Antibody Fv variants against maize nitrate reductase

The target is the FAD-binding FR-type domain of nitrate reductase [NADH] 1 from Zea mays.

Target sequence: REKIHCRLVGKKELSRDVRLFRFSLPSPDQVLGLPIGKHIFVCASIEGKLCMRAYTPTSMVDEIGHFDLLVKVYFKNEHPKFPNGGLMTQYLDSLPVGSYIDVKGPLGHVEYT

Starting Fv, with heavy (H:) and light (L:) chains each numbered sequentially: VH: QVQLVQSGAEVKKPGASVKVSCKAFGYTFTGYFIHWVRQAPGQGLEWVGWIFPYAGITNYAQKFQGRVTMTRDTSISTAYMELSRLRSDDTAVYYCARDNMRYPEEDDLVYWGQGTMVTVSS VL: DIQMTQSPSSVSASVGDRVTIACRASQSIGTNLNWYQQRPGKAPQLLIYAASNLQSGVPSRFSGSGSGTDFTLTINSLQPEDFATYYCQQYYNNRSTFGGGTKLEIK

Structure prediction before any mutation:
């Protein structure tokens, strides 16, 4: 059960609370290889606790060298039943470009010549 | 192989609305931003806005807020731009263009539709 | 919206000349600037992305430079096919804007 380390290489604010993140895969020849209907898991240590959340990339499963996540950020004190908001989504929003995340889940290997 | 094919020319009266379509071929439609750019006869380029088809999220130039609506139909890989309350200075060629998505924050418009002439005259 | 001021509005030059076209932003935009060429009756074509990077298939006589507020497009050794209109485009704040254009005419 391997984690892969993916680098945040781009970030776009689509709206006040929606972000499009691009992460590079460890090799530029690699593909995510995620079957339709499957997820990756983003793993992080946040406030000393291991957090893991499932995401479905917006990019095609055969895109080479990267994947994209569309994330709605749940900020503190904007959701009456969730005063602390979304821990993982706020963590992702806080990351500077160049930071790494850990990802688990099905990843394919693409033959290159 | 990436191709954007737009709907045909339109003639409209002031006060009407126009809806221009942009059908995408040769790539995964939902994964790339579609921008709309217009050009009045003899004038420069004017950015109207973009749509991200995956989620239907839009962003419009301030000049067009309240008059433009961008939508899409992912089942037929088609983006739309509707401009309401037309006036004579809306006469222009309207282009759709696909963002290259080299990085999400870059607006590199590499692939352009052929343009749609919209004429607004009384 | 960020205003893009492009200068000159037109320039006359001869084949073989070196031409420089300027674009100034109303606020700092980093390197979030592209250059386009448009021939009459055609859609624009990307020349330079991220201020200084040459788009694939564009001749090396084109180059871009600048950051912050001041940007230039340089064409070394003009060719007959370079007589066109040139536009800069900023994309810093999700609301892209184009410069007013520079028409390059044969002298």
């Amino acid at each position: 059960r391997e984690k892969i380390h993916c680098r945040l290489v781009g970030k776009k604010e689509l709206s006040r609370d929606v972000r499009l993140f691009r992460f590079s895969l460890p090799s530029p020849d690699q593909v995510l290889g995620l079957p339709i209907g499957k997820h990756i898991f983003v793993c992080a240590s946040i406030e000393g606790k291991l957090c893991m959340r499932a995401y479905t990339p917006t990019s095609m499963v055969d895109e080479i060298g990267h994947f994209d996540l569309l994330v709605k950020v749940y900020f503190k004190n904007e959701h009456p039943k969730f005063p602390n908001g979304g821990l993982m989504t706020q963590y992702l929003d806080s990351l500077p470009v160049g930071s790494y995340i850990d990802v688990k889940g099905p990843l394919g290997h693409v033959e290159y010549t | 192989q990436v191709q954007l094919v737009q709907s045909g020319a339109e003639v409209k009266k002031p006060g009407a609305s126009v809806k221009v379509s942009c059908k995408a071929f040769g790539y995964t439609f939902t994964g790339y931003f579609i921008h709309w750019v217009r050009q009045a006869p003899g004038q420069g380029l004017e950015w109207v806005g973009w749509i991200f088809p995956y989620a239907g999220i839009t962003n419009y130039a301030q000049k067009f807020q309240g008059r433009v609506t961008m939508t899409r139909d992912t089942s037929i890989s088609t983006a739309y731009m509707e401009l309401s309350r037309l006036r004579s200075d809306d006469t222009a060629v309207y282009y759709c263009a696909r963002d290259n998505m080299r990085y999400p924050e870059e607006d590199d418009l590499v692939y352009w539709g052929q343009g749609t002439m919209v004429t607004v005259s009384s | 919206d960020i205003q893009m001021t492009q200068s000159p509005s037109s320039v006359s030059a001869s084949v073989g000349d070196r031409v420089t076209i300027a674009c100034r932003a109303s606020q700092s935009i980093g390197t979030n600037l592209n250059w386009y060429q448009q021939r009459p009756g055609k859609a624009p074509q990307l020349l330079i992305y991220a201020a200084s990077n040459l788009q694939s298939g564009v001749p090396s006589r084109f180059s871009g430079s600048g950051s912050g507020t001041d940007f230039t497009l340089t064409i070394n050794s003009l060719q007959p096919e370079d007589f066109a209109t040139y536009y800069c485009q900023q994309y810093y704040n999700n609301r892209s804007t184009f410069g007013g254009g520079t028409k390059l005419e044969i002298k």

All structures and binding outcomes here are predictions drawn from a modelled interface, not measurements.

Trial 1. What do H:Y32R and H:P104F do to the starting design? Prediction: The pair is computed to be unfavorable. In CDR-H1, H:Arg32 forms a salt bridge with target Glu63, which the tyrosine only grazes. In CDR-H3, H:Phe104 keeps the proline's contacts with target Gly10, Leu20 and Arg22, adds Lys11, Lys12 and Phe21, and bonds to Lys12 through its backbone. However, H:Phe33 and H:Trp50 lose their packing against target Lys12, and H:Met101 loses its backbone hydrogen bond to target Arg22. The ring may crowd its neighbours, though either edit could be responsible. The start remains the working design.

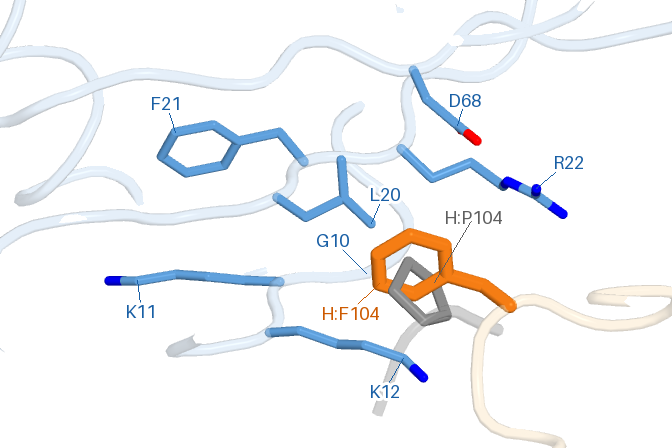
H:P104F beside target Gly10 to Lys12 and Leu20 to Arg22, with the old side chain gray, the new one orange and target residues blue. Each close-up shows one of several predicted models, with close polar atoms joined by dashes; some don't hold up in repeat predictions, and the text doesn't count them.

Trial 2. How do H:P104I, H:L109F and L:S96A fare together? Prediction: They come out ahead, and all three enter the working design. H:Ile104 adds target Lys11 to the proline's contacts, suggesting that a branched aliphatic group fits these strands well. Neither of the other positions touches the target steadily, before or after. Elsewhere, H:Thr28 gains a hydrogen bond to target Asp62, while H:Trp50 leaves target Lys12 and H:Arg102 loses its backbone bond to target Arg22. No single edit can take the credit.

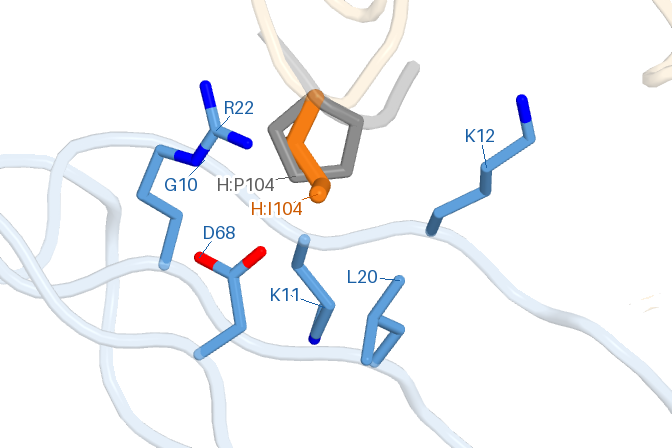
H:P104I with target Gly10, Lys11, Leu20 and Arg22.

Trial 3. Does H:E105Q, which removes a CDR-H3 charge, make a difference? Prediction: It is harmless, but brings no gain. Like the glutamate, H:Gln105 hydrogen-bonds to the backbone of target Lys11. It also rests against that residue, while L:Asn94 loses its packing against target Lys12. The negative charge therefore seems dispensable here. The working design keeps H:Glu105.

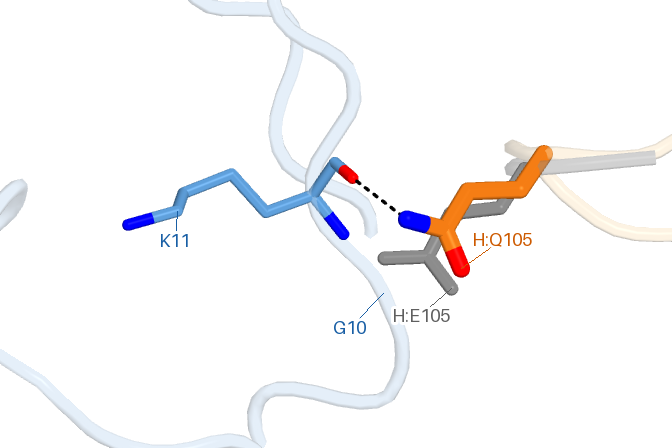
H:E105Q next to target Gly10 and Lys11.

Trial 4. What follows from H:M101W in CDR-H3? Prediction: The edit is computed to be strongly unfavorable. H:Met101 hydrogen-bonds through its backbone to target Arg22, but with tryptophan the Fv has no reliable placement on the target. A backbone bond needs no particular side chain, so one possibility is that the bulky indole disturbs the loop shape that presents it. The methionine stays.

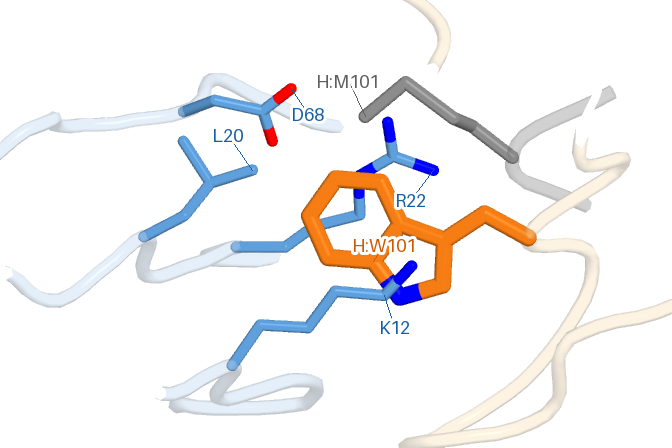
H:M101W with target Lys12, Leu20, Arg22 and Asp68.

Trial 5. How does CDR-H1 respond to H:T28K and H:G31H? Prediction: The variant comes out far behind and is set aside. H:Lys28 gives up the threonine's hydrogen bonds to target Asp62 and lies against Met60 instead. Where H:Gly31 only brushes target Thr58, the histidine contacts target Met60 and bonds to its backbone. Meanwhile, H:Tyr32 loses a hydrogen bond to target Glu63, and H:Phe52 comes away from target Thr58 and Leu70. The larger side chains may shift how the heavy chain sits.

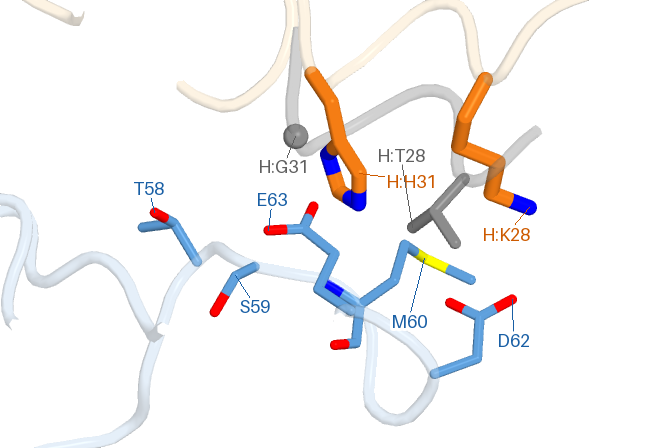
H:G31H and H:T28K near target Thr58, Met60, Asp62 and Glu63.

Trial 6. What is the effect of H:D99N, H:D107F and L:G30S? Prediction: The set is very harmful. In the working design, H:Asp107 forms a salt bridge with target Lys12, H:Asp99 just reaches that lysine, and L:Gly30 in CDR-L1 has no lasting contact. The edits remove both CDR-H3 charges and add a large ring, but the resulting complex is too uncertain for its contacts to reveal a cause. None is kept.

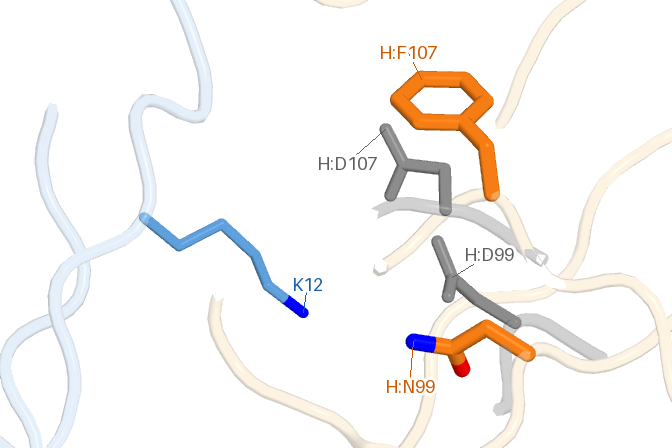
H:D99N and H:D107F with target Lys12, the old binder laid onto the new pose.

Trial 7. What about H:Y103R with H:D107I, both in CDR-H3? Prediction: The pair is computed to be favorable and joins the working design. H:Arg103, like the tyrosine, only skims target Arg22. H:Ile107 trades the salt bridge with target Lys12 for a faint touch, so that charge pair appears unnecessary. The gains lie elsewhere: H:Phe52 packs against target Leu14, and the backbone of H:Ile104 bonds to target Lys12. The loop may settle more comfortably, though the two edits cannot be separated.

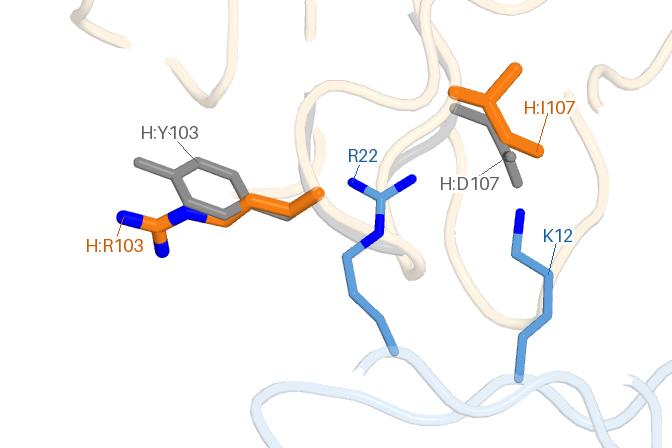
H:D107I and H:Y103R with target Lys12 and Arg22.

Trial 8. What happens when H:Y54F removes a hydroxyl from CDR-H2? Prediction: The variant comes out slightly ahead. H:Phe54 keeps the tyrosine's contacts with target Thr58 and Leu70 and extends to Thr56 and Pro57. Nearby, H:Thr28 meets target Ser59, and H:Thr30 bonds to the backbone of target Thr58. The less polar ring probably nestles closer to this target loop. The edit is carried forward.

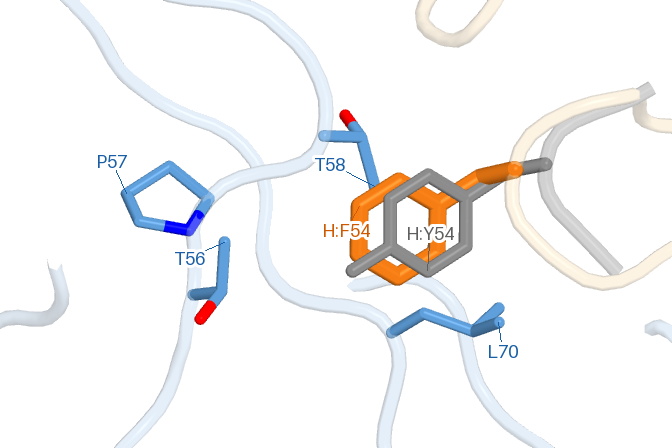
H:Y54F beside target Thr56, Pro57, Thr58 and Leu70.

Trial 9. How do two glutamines, H:G31Q and H:R102Q, compare with the working design? Prediction: Together they are harmful. The glycine lightly touches target Thr58 and Ser59, whereas H:Gln31 lies against target Ser59 and Met60 and bonds to Glu63 and the Met60 backbone. H:Gln102 turns a marginal contact with target Arg22 into a backbone bond, and H:Asp99 and H:Glu105 gain contacts too. Yet H:Thr28 loses target Ser59 and a bond to Asp62, and H:Thr30 loses its bond to target Thr58. These losses may outweigh the gains, and both edits are dropped.

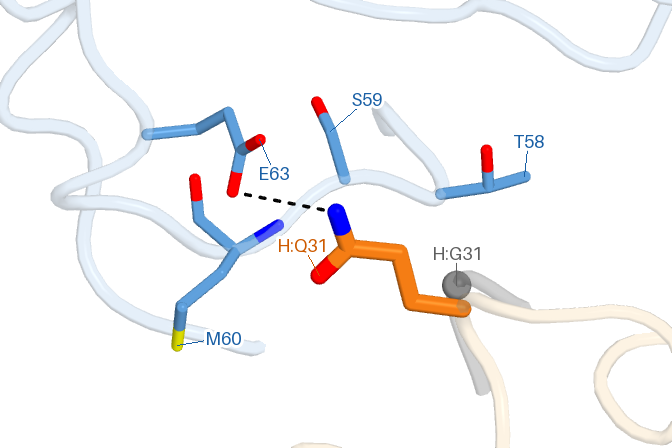
H:G31Q among target Thr58, Ser59, Met60 and Glu63.

Trial 10. What does a polar ring do when introduced by H:I104H? Prediction: It is computed to be highly unfavorable. H:His104 retains the isoleucine's contacts, adds packing with target Lys12 and Phe21, and bonds to the backbones of target Lys12 and Leu20. H:Ile57 also reaches target Leu70. In exchange, H:Thr28 leaves target Ser59, and hydrogen bonds vanish between H:Thr30 and target Thr58 and between L:Asn94 and target Lys12. Burying the imidazole may cost more than its bonds repay, or may displace the Fv. The isoleucine stays.

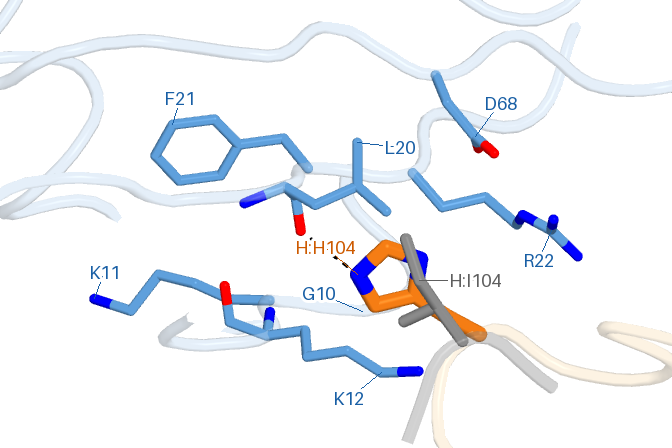
H:I104H with target Gly10 to Lys12 and Leu20 to Arg22.

Trial 11. Where do H:W50M and H:M101Q leave the design? Prediction: It comes out far behind, so neither edit is retained. H:Trp50 in CDR-H2 covers target Leu14, while the slimmer methionine finds no stable contact. H:Gln101 preserves the backbone bond to target Arg22. H:Ile57 and H:Arg102 gain contacts, but L:Asn94 loses its bond to the backbone of target Glu13. Lost aromatic cover is a plausible cause, although replacing H:Met101 may also matter.

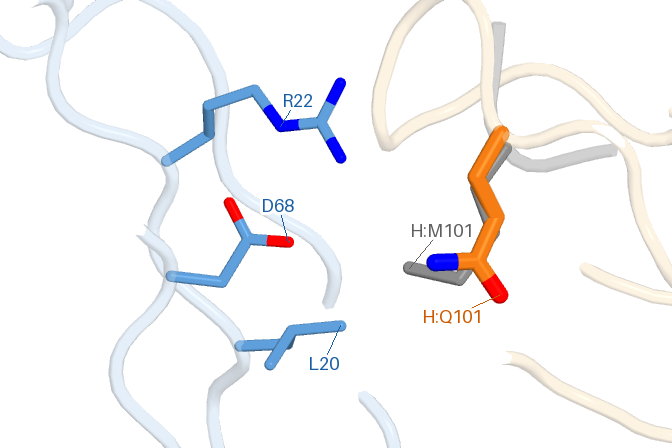
H:M101Q near target Leu20, Arg22 and Asp68.

Trial 12. What comes of pairing H:F33Y with H:M101A? Prediction: The combination is very harmful. H:Phe33 in CDR-H1 sits against target Lys12, Leu14 and Leu20, and H:Met101 bonds to target Arg22. After the edits, no trustworthy arrangement of the complex emerges. A hydroxyl may be unwelcome among the leucines, or alanine may support CDR-H3 poorly, but both ideas are conjecture. The working design is unchanged.

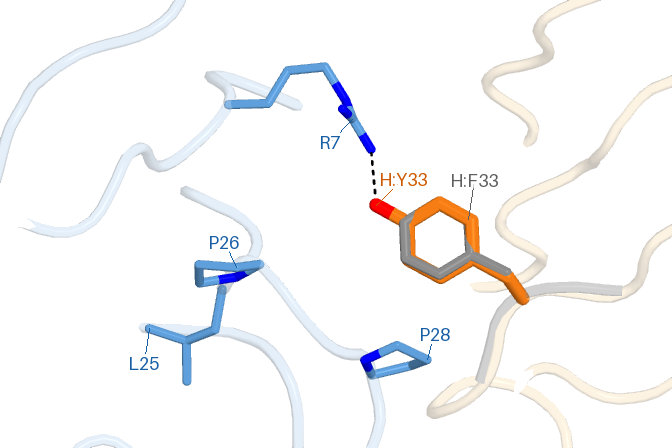
H:F33Y with target Arg7, Leu25, Pro26 and Pro28, the old binder laid onto the new pose.

Trial 13. How does H:I104F perform alone? Prediction: It is computed to be unfavorable and is not adopted. H:Phe104 spreads beyond the isoleucine's footprint to pack against target Lys12 and Phe21, and H:Tyr32 gains target Glu63. However, H:Phe33 loses target Lys12, as in trial 1, while H:Thr28 loses target Ser59 and H:Ile57 loses target Leu14. Taken with the histidine result, this suggests that a ring here wins local contacts at the expense of the wider fit.

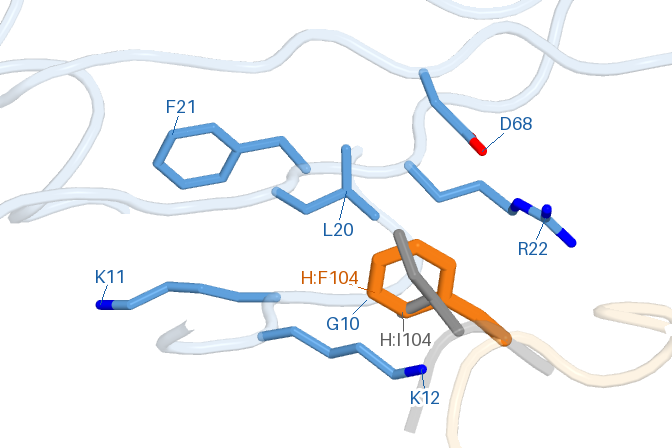
H:I104F with target Lys11, Lys12, Leu20, Phe21 and Arg22.

Trial 14. Do H:Y32H and H:R102D, at two lightly engaged positions, change anything? Prediction: The pair comes out behind. H:Tyr32 grazes target Asp62 and Glu63, and the histidine grazes only Glu63. H:Asp102 stays as marginal to target Arg22 as the arginine, forming no salt bridge despite its complementary charge. H:Asp99, H:Glu105 and H:Glu106 gain polar contacts with target Lys11 or Lys12, but H:Phe33, H:Ile57 and H:Ile104 lose packing with target Leu20, Leu14 and Lys11, respectively. That packing seems to be worth more. Neither edit is kept.

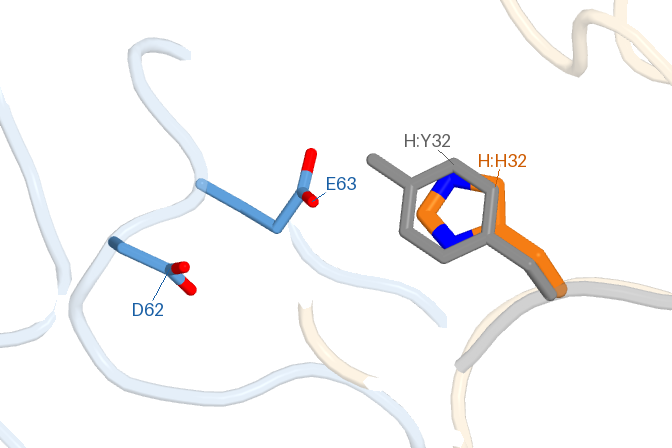
H:Y32H beside target Asp62 and Glu63.

Trial 15. What if H:F54Y and H:I104P restore two starting residues, alongside L:R95T? Prediction: The set is harmful. H:Tyr54 loses target Thr56 and Pro57, and H:Pro104 loses target Lys11 and Leu20. The CDR-L3 position has no persistent contact with either side chain. H:Arg102 and H:Arg103 gain hydrogen bonds, but H:Thr28, H:Thr30 and L:Asn94 each give up an interaction. Thinner packing is the likely explanation, consistent with trials 2 and 8. The working design stands.

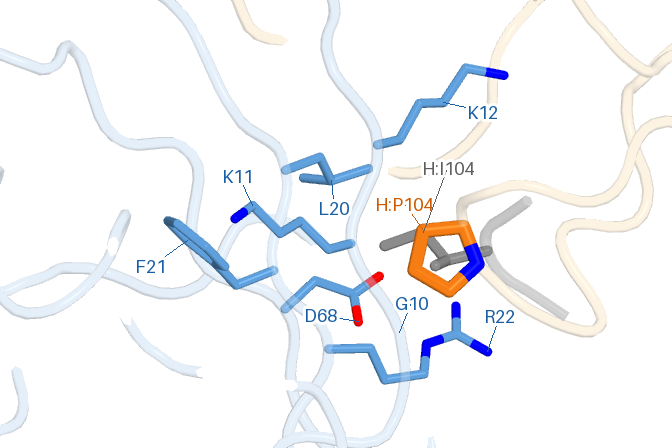
H:I104P with target Gly10, Lys11, Leu20 and Arg22.

Trial 16. What results from H:T30N and H:R103W? Prediction: The variant comes out slightly behind and is left aside. H:Asn30 only brushes target Thr58, losing the threonine's bond to that backbone, and H:Trp103 engages target Arg22 as little as the arginine does. H:Thr28 shifts from target Ser59 to Val61, and H:Glu105 gains a bond to the backbone of target Lys11. The missing CDR-H1 bond may account for the small setback.

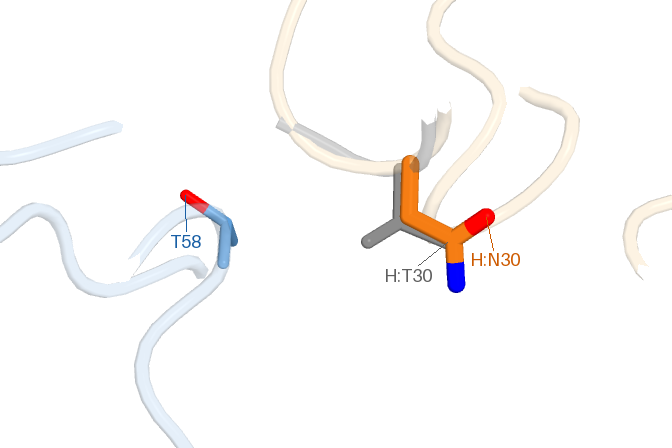
H:T30N next to target Thr58.

The best design overall is the working design from trial 8, carrying H:Y54F, H:Y103R, H:P104I, H:D107I, H:L109F and L:S96A. It comes out far ahead of the start in the prediction, and its interface is modelled with confidence.

Final Fv: VH: QVQLVQSGAEVKKPGASVKVSCKAFGYTFTGYFIHWVRQAPGQGLEWVGWIFPFAGITNYAQKFQGRVTMTRDTSISTAYMELSRLRSDDTAVYYCARDNMRRIEEIDFVYWGQGTMVTVSS VL: DIQMTQSPSSVSASVGDRVTIACRASQSIGTNLNWYQQRPGKAPQLLIYAASNLQSGVPSRFSGSGSGTDFTLTINSLQPEDFATYYCQQYYNNRATFGGGTKLEIK

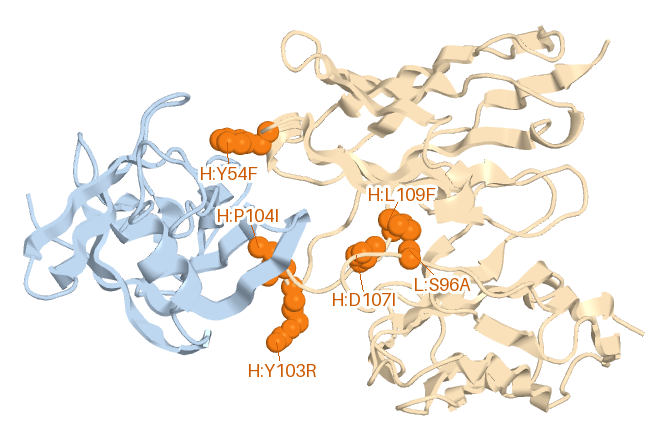
The whole final complex, with the target pale blue, the binder pale orange and side chains that differ from the start as orange spheres.

Against this target, the predictions favor hydrophobic cover over the strand residues Leu14, Val18, Leu20 and Leu70, supplied by aromatic H:Phe33, H:Trp50 and H:Phe52 together with H:Ile57. They slightly prefer H:Phe54 to tyrosine against target Thr56 to Thr58. Over target Gly10, Lys11, Leu20 and Arg22, they favor a branched aliphatic side chain, H:Ile104.

Around this core, the predictions favor small CDR-H1 residues: H:Thr28 bonding to target Asp62, H:Thr30 bonding to the backbone of target Thr58, and H:Gly31 beside them. H:Met101 holds target Arg22 through its backbone, and the polar L:Asn94 bonds to target Lys12 and Glu13. A salt bridge to target Lys12 appears optional.

The predictions argue against rings in place of H:Ile104 and against replacing H:Met101, since every variant without it falls far behind, although only tryptophan is tried alone. They also disfavor edits that add local contacts while loosening the hydrophobic core or the hydrogen bonds at its rim.